# Fitting a nanobody to an aromatic patch on riboflavin synthase

How do you grip a surface where greasy rings sit beside polar groups? This site on riboflavin synthase from a gammaproteobacterium mixes tryptophan, phenylalanine and tyrosine with amides, charges and exposed backbone. A binder has to cover the rings without stranding polar atoms that would otherwise bond to water.

The target sequence: MFTGIVEEVCKITDIDNTNRGYKLHIEFPQFLNNLKIGDSISINGTCLTIENIIDSVYTFSLSPETLKITTLKNYKNNDFVNIETPLTINKFVSGHIVNGHIDCKAKLINIEKDINSWKIELKIDQNFTKYIIPKGCICIDGVSLTVNSINNNIFDVMIIPHTFSNTIIQYYKNDIEVNIEVDMLLKHLEKMKND

The starting binder, a 124-residue nanobody: QVQLQESGGGLVQAGGSLRLSCAASGRTDSLKSMGWFRQAPGKEREFVAAVFLINGYTYYADSVKGRFTISRDNAKNTVFLQMNSLKPEDTAVYYCAGLARFRDILEPSNYAYWGKGTQVTVSS

In silico complex, binder last:
């Protein structure tokens, strides 16, 4: 369980795709030294388990399902990723409750700069539009954001300077794909309605 | 290591303009953004403006919006601050700063690299 508040941006140092599986190696800062093998980490919104720690480098395995559903298969050495550690009893939920289970990818179709904010427009599979409502929550690459509006299968969010400077959103450009987790409350409500 | 060198300060009458420059040298590829802070006598250092080096996007303090413009050169190692419609309250030492981490651009303590500063004096 996560909050969608990014705690660090870390660099991918190596990627292995061998008969032993698909693995990511990520360098973490020393102040996160209380993490252990078996802990869950949100990596661009994807919940992954720490398999190994060598010095400051943490290793994660990617399942075939994770590679299919997320953007992680496209990552390269020296790419930056948003990092969040799991909820604790001492952690504020400043965003919303986030599972770390990506529902789909969305395509970034426009970035519109305002004076001190950015409007990002995203195209999503029509099957997920029922979970996207104005003023509702959505998690994008592990960042909890508020939906501004939706028209057909294109929705937008406003990015404030704090979020822009503390996340990989500053690297966003047209035509990239991003990881999406829709609000789990809306999925539960739809399930109840249809049952 | 990154070294920052400001230039372009001076004395100007209210309503006038100045253009500050900040040249970065060394390991400039480590920088995520560059910005300007200012410090008037007896006051804390305050944020003025910043530019994100990857995409050229800018951010301004409310007190300077519409009057100041931050920009960068094509090589991304020189940043400019065009200051128009200057007021006496803009009088300060202006510092160039470099941010090498994904951190809040408004907080001076997040900036690892600082220039020596250049004086801007706006007479009434």
């Amino acid at each position: 369980m996560f909050t969608g508040i990014v705690e660090e941006v870390c660099k991918i140092t190596d990627i292995d795709n061998t008969n032993r599986g698909y693995k990511l190696h990520i360098e973490f800062p020393q102040f996160l030294n209380n993490l252990k093998i078996g802990d869950s980490i949100s990596i661009n919104g994807t919940c992954l388990t720490i398999e190994n720690i060598i010095d400051s480098v943490y290793t994660f395995s990617l399942s075939p399902e994770t590679l299919k559903i997320t953007t992680l298969k496209n990552y390269k050495n020296n790419d930056f990723v948003n990092i969040e550690t799991p909820l604790t009893i001492n952690k504020f939920v400043s965003g919303h409750i986030v599972n770390g289970h990506i529902d789909c990818k969305a395509k970034l179709i426009n970035i519109e700069k305002d004076i001190n904010s950015w409007k990002i427009e995203l195209k999503i599979d029509q099957n997920f539009t029922k979970y996207i409502i104005p003023k509702g929550c959505i998690c994008i690459d592990g960042v909890s954001l508020t939906v501004n509006s939706i028209n057909n299968n294109i929705f937008d969010v406003m990015i404030i300077p704090h979020t822009f400077s503390n996340t990989i959103i500053q690297y966003y450009k047209n035509d990239i794909e991003v990881n999406i987790e829709v609000d789990m409350l809306l999925k539960h409500l739809e399930k109840m309605k249809n049952d | 290591q990154v070294q920052l060198q400001e230039s372009g300060g001076g004395l100007v009458q209210a309503g006038g303009s100045l253009r500050l420059s900040c040249a970065a040298s060394g390991r400039t590829d480590s920088l995520k953004s560059m910005g300007w802070f200012r410090q008037a006598p007896g006051k804390e250092r305050e944020f003025v403006a910043a530019v994100f080096l990857i995409n050229g996007y800018t951010y301004y303090a409310d007190s300077v919006k519409g009057r100041f413009t931050i920009s960068r050169d094509n090589a991304k190692n020189t940043v400019f601050l065009q200051m128009n419609s200057l007021k006496p309250e803009d009088t300060a030492v202006y510092y160039c700063a470099g941010l090498a981490r994904f951190r809040d651009i408004l907080e001076p303590s997040n900036y690892a690299y600082w220039g020596k500063g250049t004086q801007v004096t706006v007479s009434s």

Residues are numbered sequentially along each chain, not by an antibody scheme. All structures and binding outcomes here come from computed models of the complex, not from measurements. Each mutant is built on the running best and compared with it.

## CDR2 and the target's rings

Q: Binder Asn55 hydrogen-bonds to the backbone of target Gln170. How would binding shift with N55Y?

A: It would probably not shift, so the starting design stays. The tyrosine gives up that bond and lies against target Tyr171, Tyr172 and Lys173, while binder Phe52 picks up Gln170. The new packing may just offset the lost bond.

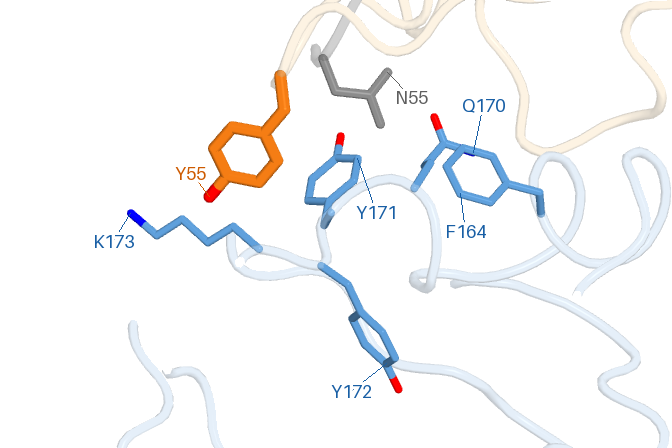
N55Y near target Gln170, Tyr171 and Lys173, with the old side chain gray, the new one orange and target residues blue. Only one of the repeated predictions is pictured each time, with dashes for its possible hydrogen bonds; the text counts only contacts that most of the models share.

Q: Binder Ile54 rests on target Tyr171. Does the I54P mutant lose predicted affinity?

A: Yes, a great deal, and it has no reliable docked position. Proline restricts the backbone and lacks an amide hydrogen, which may distort CDR2.

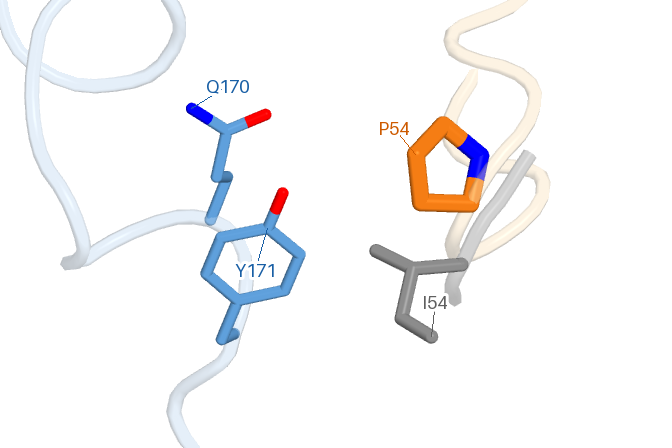
I54P beside target Gln170 and Tyr171.

Q: Binder Phe52 sits against target Trp118, Phe164 and Ser165. True or false: F52L strengthens binding.

A: False; predicted binding gets much weaker, with no convincing complex. Leucine is greasy too, but probably cannot replace a broad, flat ring against these aromatics.

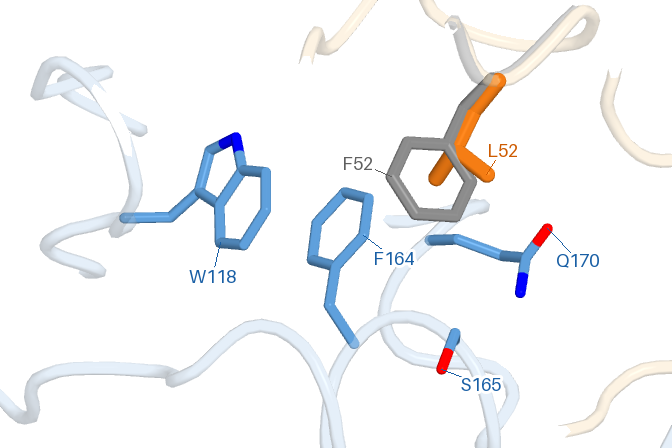
F52L laid onto the earlier design's pose, with target Trp118, Phe164 and Ser165.

Q: Binder Tyr59 touches target Asn116 and Pro161. Would ordering Y59M give me a better binder?

A: Yes, a better one by prediction, and it becomes the running best. Methionine keeps Pro161 and trades Asn116 for Trp118. Its flexible, sulfur-containing chain plausibly settles against the tryptophan more easily than a rigid tyrosine can.

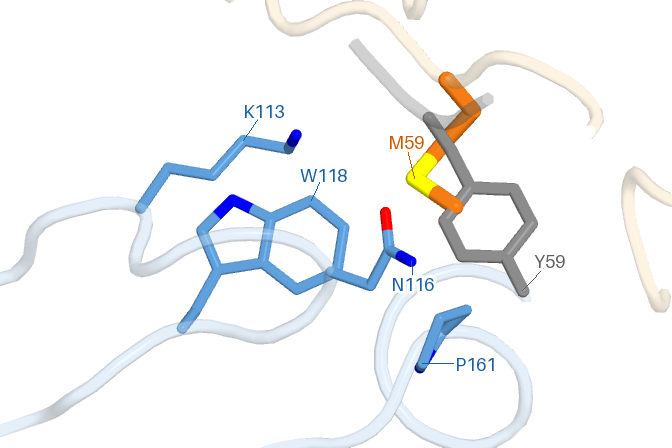
Y59M among target Asn116, Trp118 and Pro161.

## CDR3 between Phe80 and Tyr171

Q: Binder Phe102 nestles among target Val9, Phe80, Asn166, Gln170 and Tyr171. How would binding shift with F102Y?

A: It would likely weaken sharply, and the model cannot place the binder with confidence. Tyrosine adds only a hydroxyl, so the pocket may lack either room or a bonding partner for it.

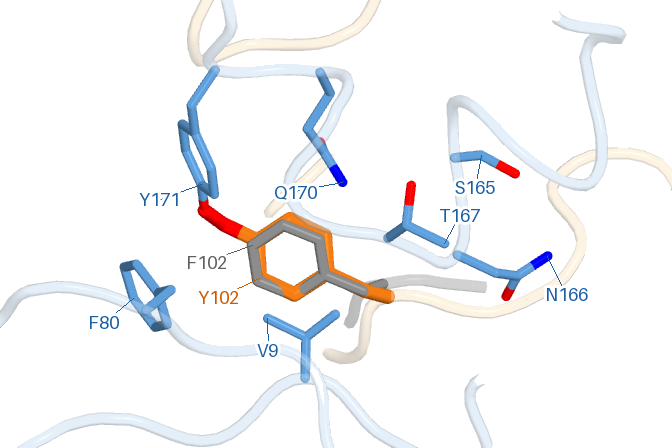
F102Y among target Val9, Phe80 and Tyr171.

Q: Does F102S, which puts a small polar group in place of that same ring, lose affinity?

A: Yes, the predicted loss is large, and no dependable pose emerges. Serine would leave most of the space between the target's Val9, Phe80 and Tyr171 unfilled.

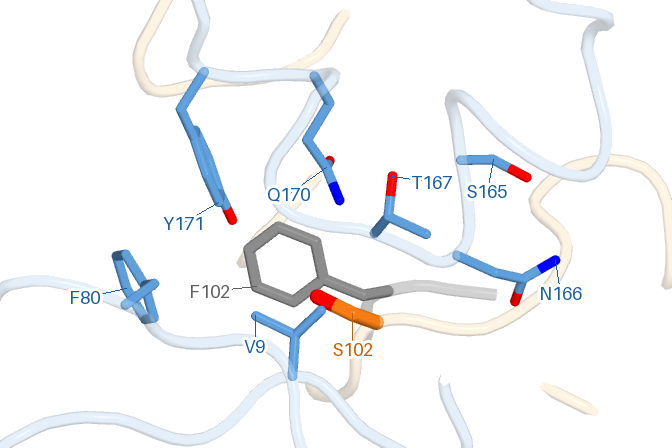
F102S with target Val9, Phe80 and Tyr171.

Q: True or false: F102T, with a branched side chain in that pocket, strengthens binding.

A: False; modelled binding is far weaker and the docking uncertain. Threonine has one more methyl than serine, probably still too little to span the pocket.

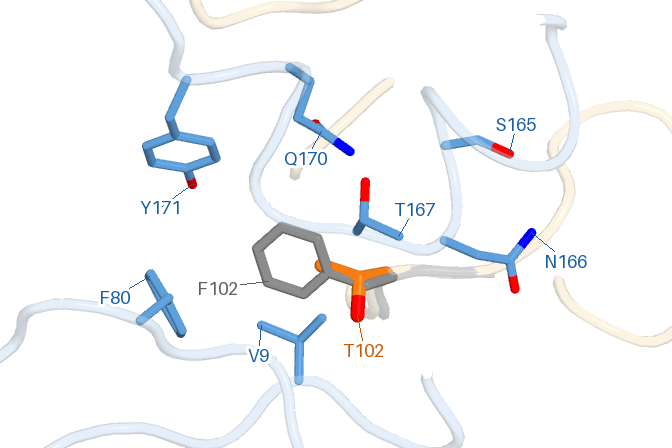
F102T laid onto the earlier design's pose, with target Val9, Phe80 and Tyr171.

## Contacts across the binding loops

Q: Binder Tyr57 leans on target Lys113, Trp118 and Phe164, while Phe102 fills its pocket. Would ordering Y57S/F102V give me a better binder?

A: No, a much worse one is predicted, without a credible pose. Two rings disappear together, and this mutant cannot separate their effects.

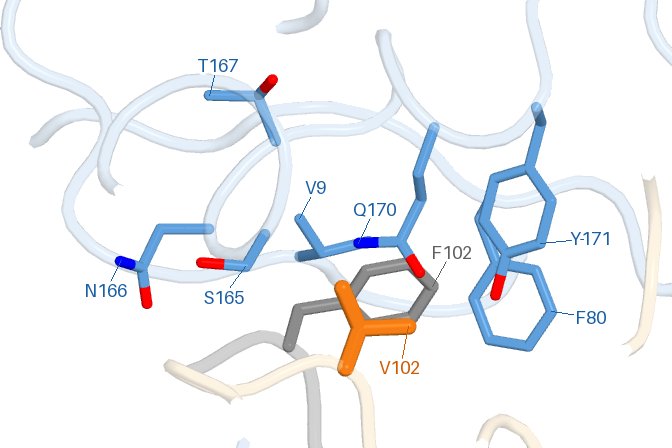
The F102V mutation near target Val9, Phe80 and Tyr171.

Q: Binder Ile54 now touches target Gln170 and Tyr171, and Asn55 bonds to the Gln170 backbone. How would binding shift with I54A/N55H?

A: It would probably strengthen, and both mutations join the running best. Ala54 keeps the Tyr171 contact. His55 hydrogen-bonds to the backbone of target Tyr171 and Tyr172 and lies against Tyr171 and Lys173. In CDR3, binder Phe102 gains Thr167, and Asp104 bonds to target His162 and Asn166.

Histidine can both pack and hydrogen-bond, and a smaller neighbor may let the loop settle. Neither mutation is tested alone, so the credit belongs to the pair.

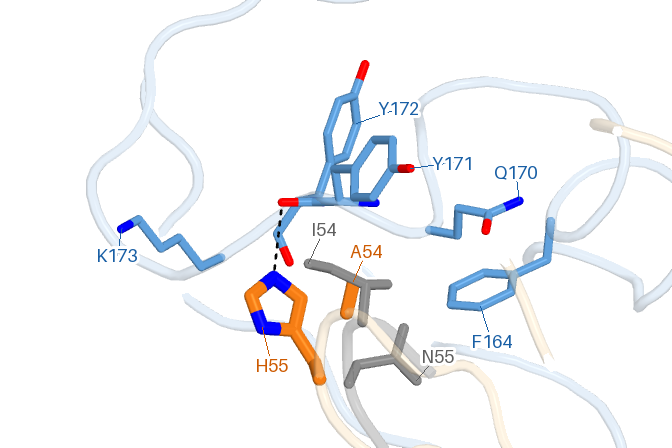
I54A/N55H beside target Gln170, Tyr171, Tyr172 and Lys173.

Q: Next to the pocket-filling Phe102, binder Arg103 forms a salt bridge with target Glu8 and a backbone hydrogen bond with Ser165. Does F102E/R103Q lose affinity?

A: Yes, heavily in the prediction, which finds no trustworthy complex. It would put a negative charge in a largely greasy pocket and remove the positive partner for Glu8. Either could hurt.

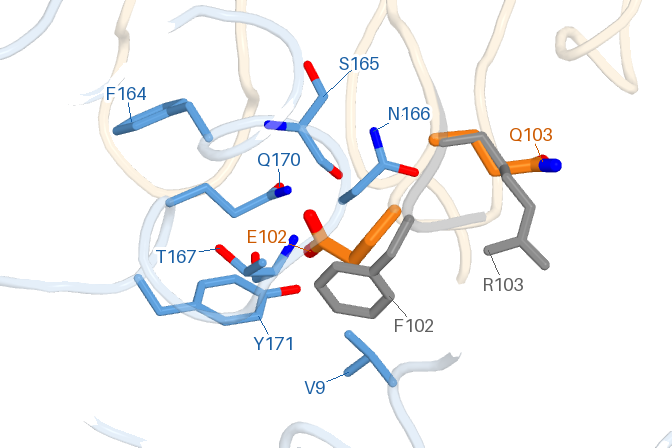
F102E/R103Q laid onto the earlier design's pose, near target Val9, Ser165 and Tyr171.

Q: Binder Phe52 now contacts target Trp118, Phe164, Ser165 and Gln170. True or false: F52T strengthens binding.

A: False; computed binding falls steeply and the pose is unreliable. Short, polar threonine probably covers little of the target's rings.

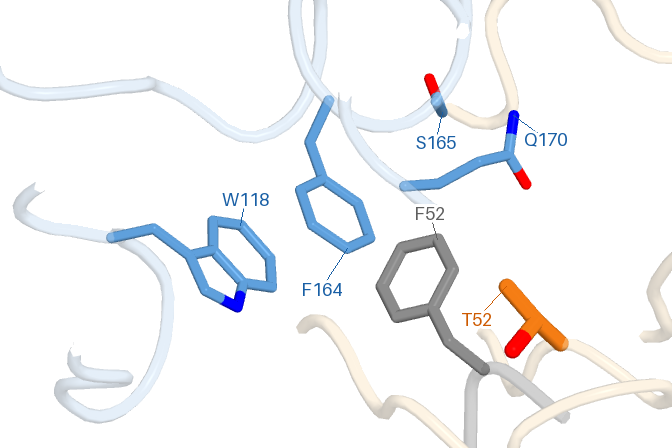
F52T facing target Trp118, Phe164, Ser165 and Gln170.

Q: Phe52 covers that patch, whereas binder Ile105 only grazes target Ser165. Would ordering F52I/I105T give me a better binder?

A: No, it is expected to be far worse, with no secure placement. Losing Phe52 is the likelier cause, given the leucine and threonine results, though I105T is never tested alone.

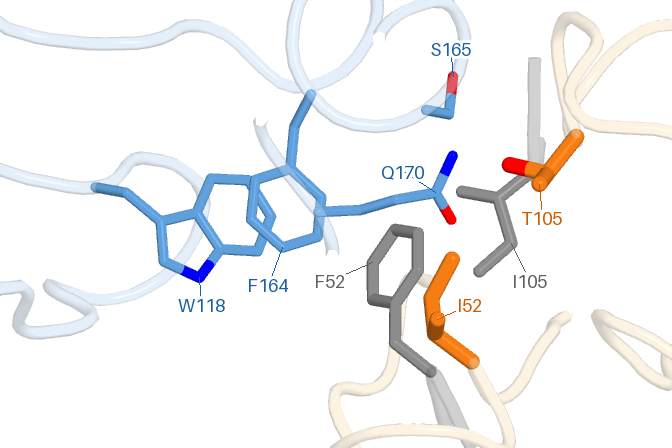
Close-up of the F52I/I105T mutant near target Trp118, Phe164 and Ser165.

Q: The pocket around binder Phe102 now includes target Thr167. How would binding shift with F102V alone?

A: It would likely weaken greatly, again without a convincing pose. Valine is nonpolar but short, which suggests that this pocket needs size and shape as well as greasiness.

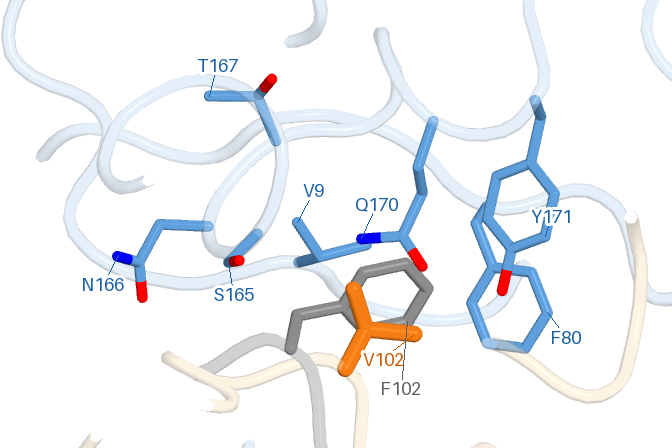
F102V among target Val9, Phe80, Thr167 and Tyr171.

## The Trp118 face and its neighbors

Q: Binder Phe52 and Tyr57 both press on target Trp118 and Phe164. Does F52L/Y57Q lose affinity?

A: Yes, the predicted drop is large and the docking unreliable. F52L alone did as much to an earlier design, so this says little about glutamine at 57.

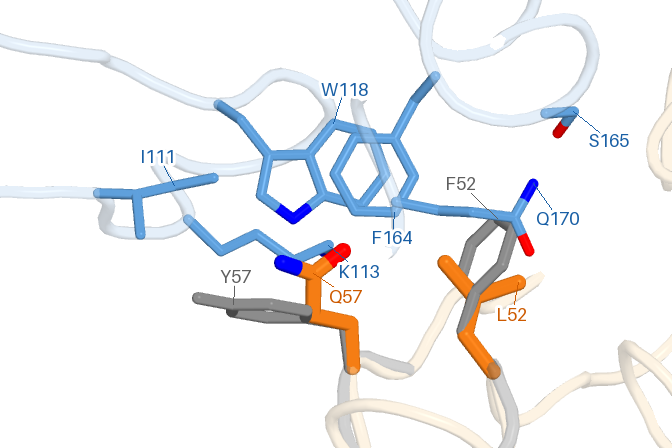
F52L/Y57Q laid onto the earlier design's pose, with target Lys113, Trp118 and Phe164.

Q: Binder Lys32, in CDR1, touches target Phe80, and Tyr57 meets Lys113, Trp118 and Phe164. True or false: K32L/Y57W strengthens binding.

A: True, predicted binding improves, and this becomes the running best. Trp57 keeps the tyrosine's partners and extends to target Ile111 and Glu112. Leu32 merely brushes Gln170 and Tyr171, and binder His55 loses its bond to the Tyr172 backbone. The larger ring's wider coverage is a plausible reason for the gain, but the two mutations are not separated.

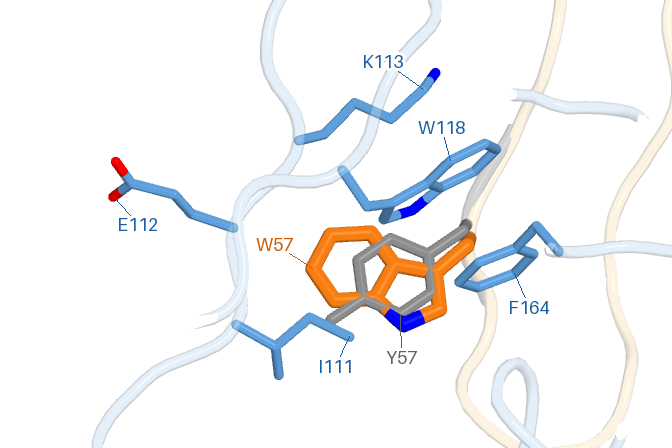
The Y57W mutation against target Ile111, Glu112, Lys113, Trp118 and Phe164.

Q: Binder Ala54 touches target Tyr171, and Met59 rests on Trp118 and Pro161. Would ordering A54V/M59I give me a better binder?

A: No, an equivalent one by prediction, so the running best stands. Val54 still meets Tyr171, while Ile59 keeps Pro161 and swaps Trp118 for Asn116. Both positions seem to tolerate these nonpolar changes, though opposite effects could be cancelling.

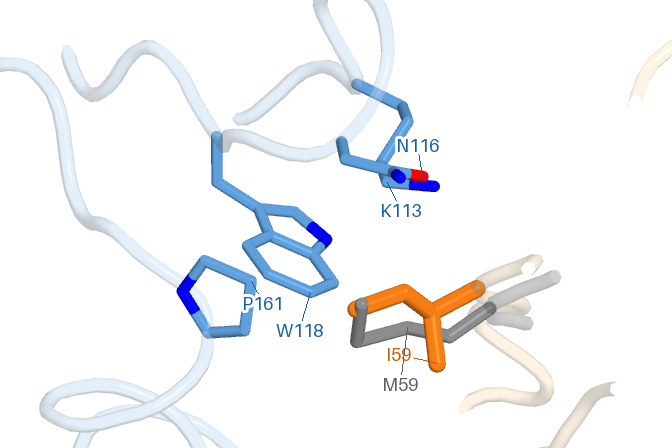
The M59I mutation near target Asn116, Trp118 and Pro161.

## The helix around His162 and the rings beside it

Q: Binder Asp104 hydrogen-bonds to target His162 and Asn166, and Phe52 sits on Trp118 and Phe164. How would binding shift with F52L/D104Y?

A: It would likely weaken severely, with no dependable complex. Tyrosine probably cannot reproduce the aspartate's bonds, but F52L could account for the result by itself.

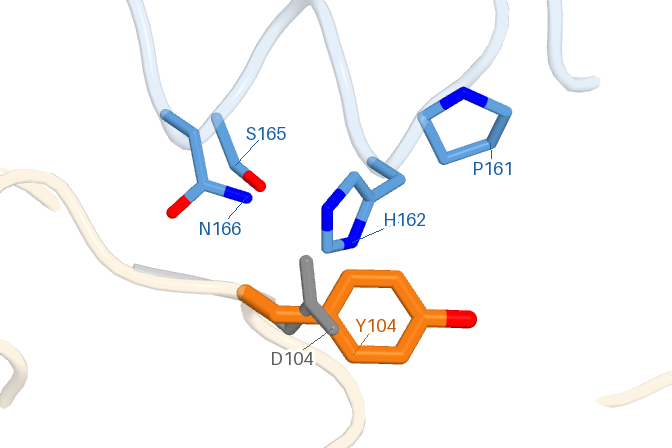
The D104Y mutation beside target His162 and Asn166.

Q: Binder Trp57 spans target Ile111, Glu112, Lys113, Trp118 and Phe164, while Asp104 holds His162 and Asn166. Does W57I/D104T lose affinity?

A: Yes, much is lost in the prediction, and no credible pose remains. Phe52 and Phe102 are both intact, so they are apparently not enough. The smaller side chain at 57, the lost carboxylate at 104, or both may be responsible.

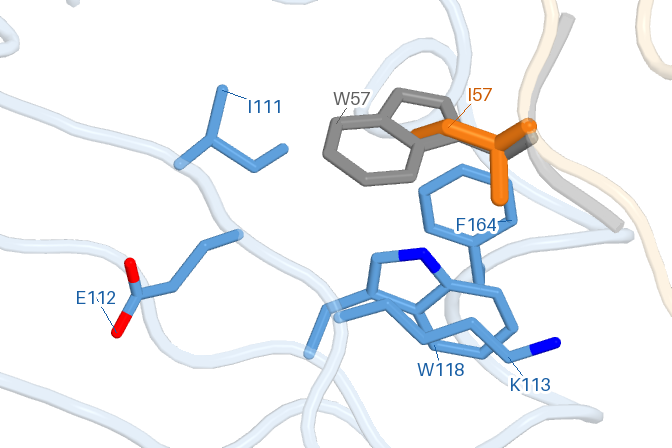
The W57I mutation facing target Ile111, Lys113, Trp118 and Phe164.

## What this target wants

The best design overall carries K32L/I54A/N55H/Y57W/Y59M. It is predicted to bind far better than the start, with a confidently modelled interface.

Its sequence: QVQLQESGGGLVQAGGSLRLSCAASGRTDSLLSMGWFRQAPGKEREFVAAVFLAHGWTMYADSVKGRFTISRDNAKNTVFLQMNSLKPEDTAVYYCAGLARFRDILEPSNYAYWGKGTQVTVSS

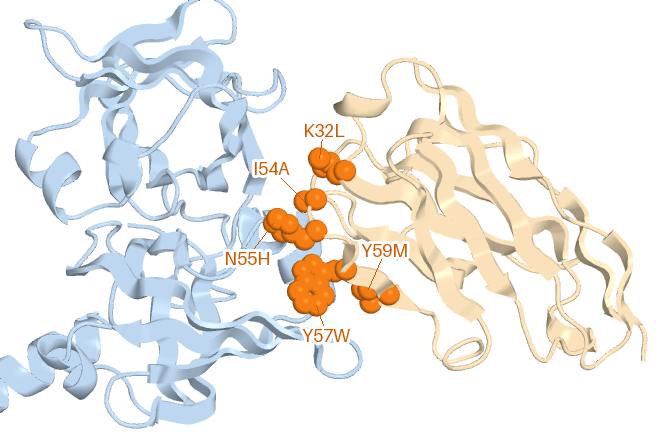
The final complex, with the target pale blue, the binder pale orange and side chains that differ from the start as orange spheres.

Above all, the predictions favor phenylalanine at binder positions 52 and 102. One covers target Trp118 and Phe164, and the other fills the pocket lined by Val9, Phe80 and Tyr171. Every mutant that replaces either fares far worse, even with tyrosine at 102.

Around those anchors, they favor a large aromatic at 57, with tryptophan in the best design, although smaller residues there are only tested alongside other mutations. Methionine at 59 suits target Trp118 and Pro161, and isoleucine appears tolerable. Near Tyr171, the favored pairing is a small nonpolar residue at 54 with histidine at 55 to bond to the target's backbone. Leu32 makes little contact, and its value is unclear.

The modelled polar contacts also look worth keeping, though none of these is tested alone: binder Arg103 with target Glu8, Asp104 with His162 and Asn166, the Thr58 backbone with Lys113, and framework Lys65 with Asn116. The predictions argue against proline at 54, shrinking either phenylalanine, and adding polarity or charge at 102.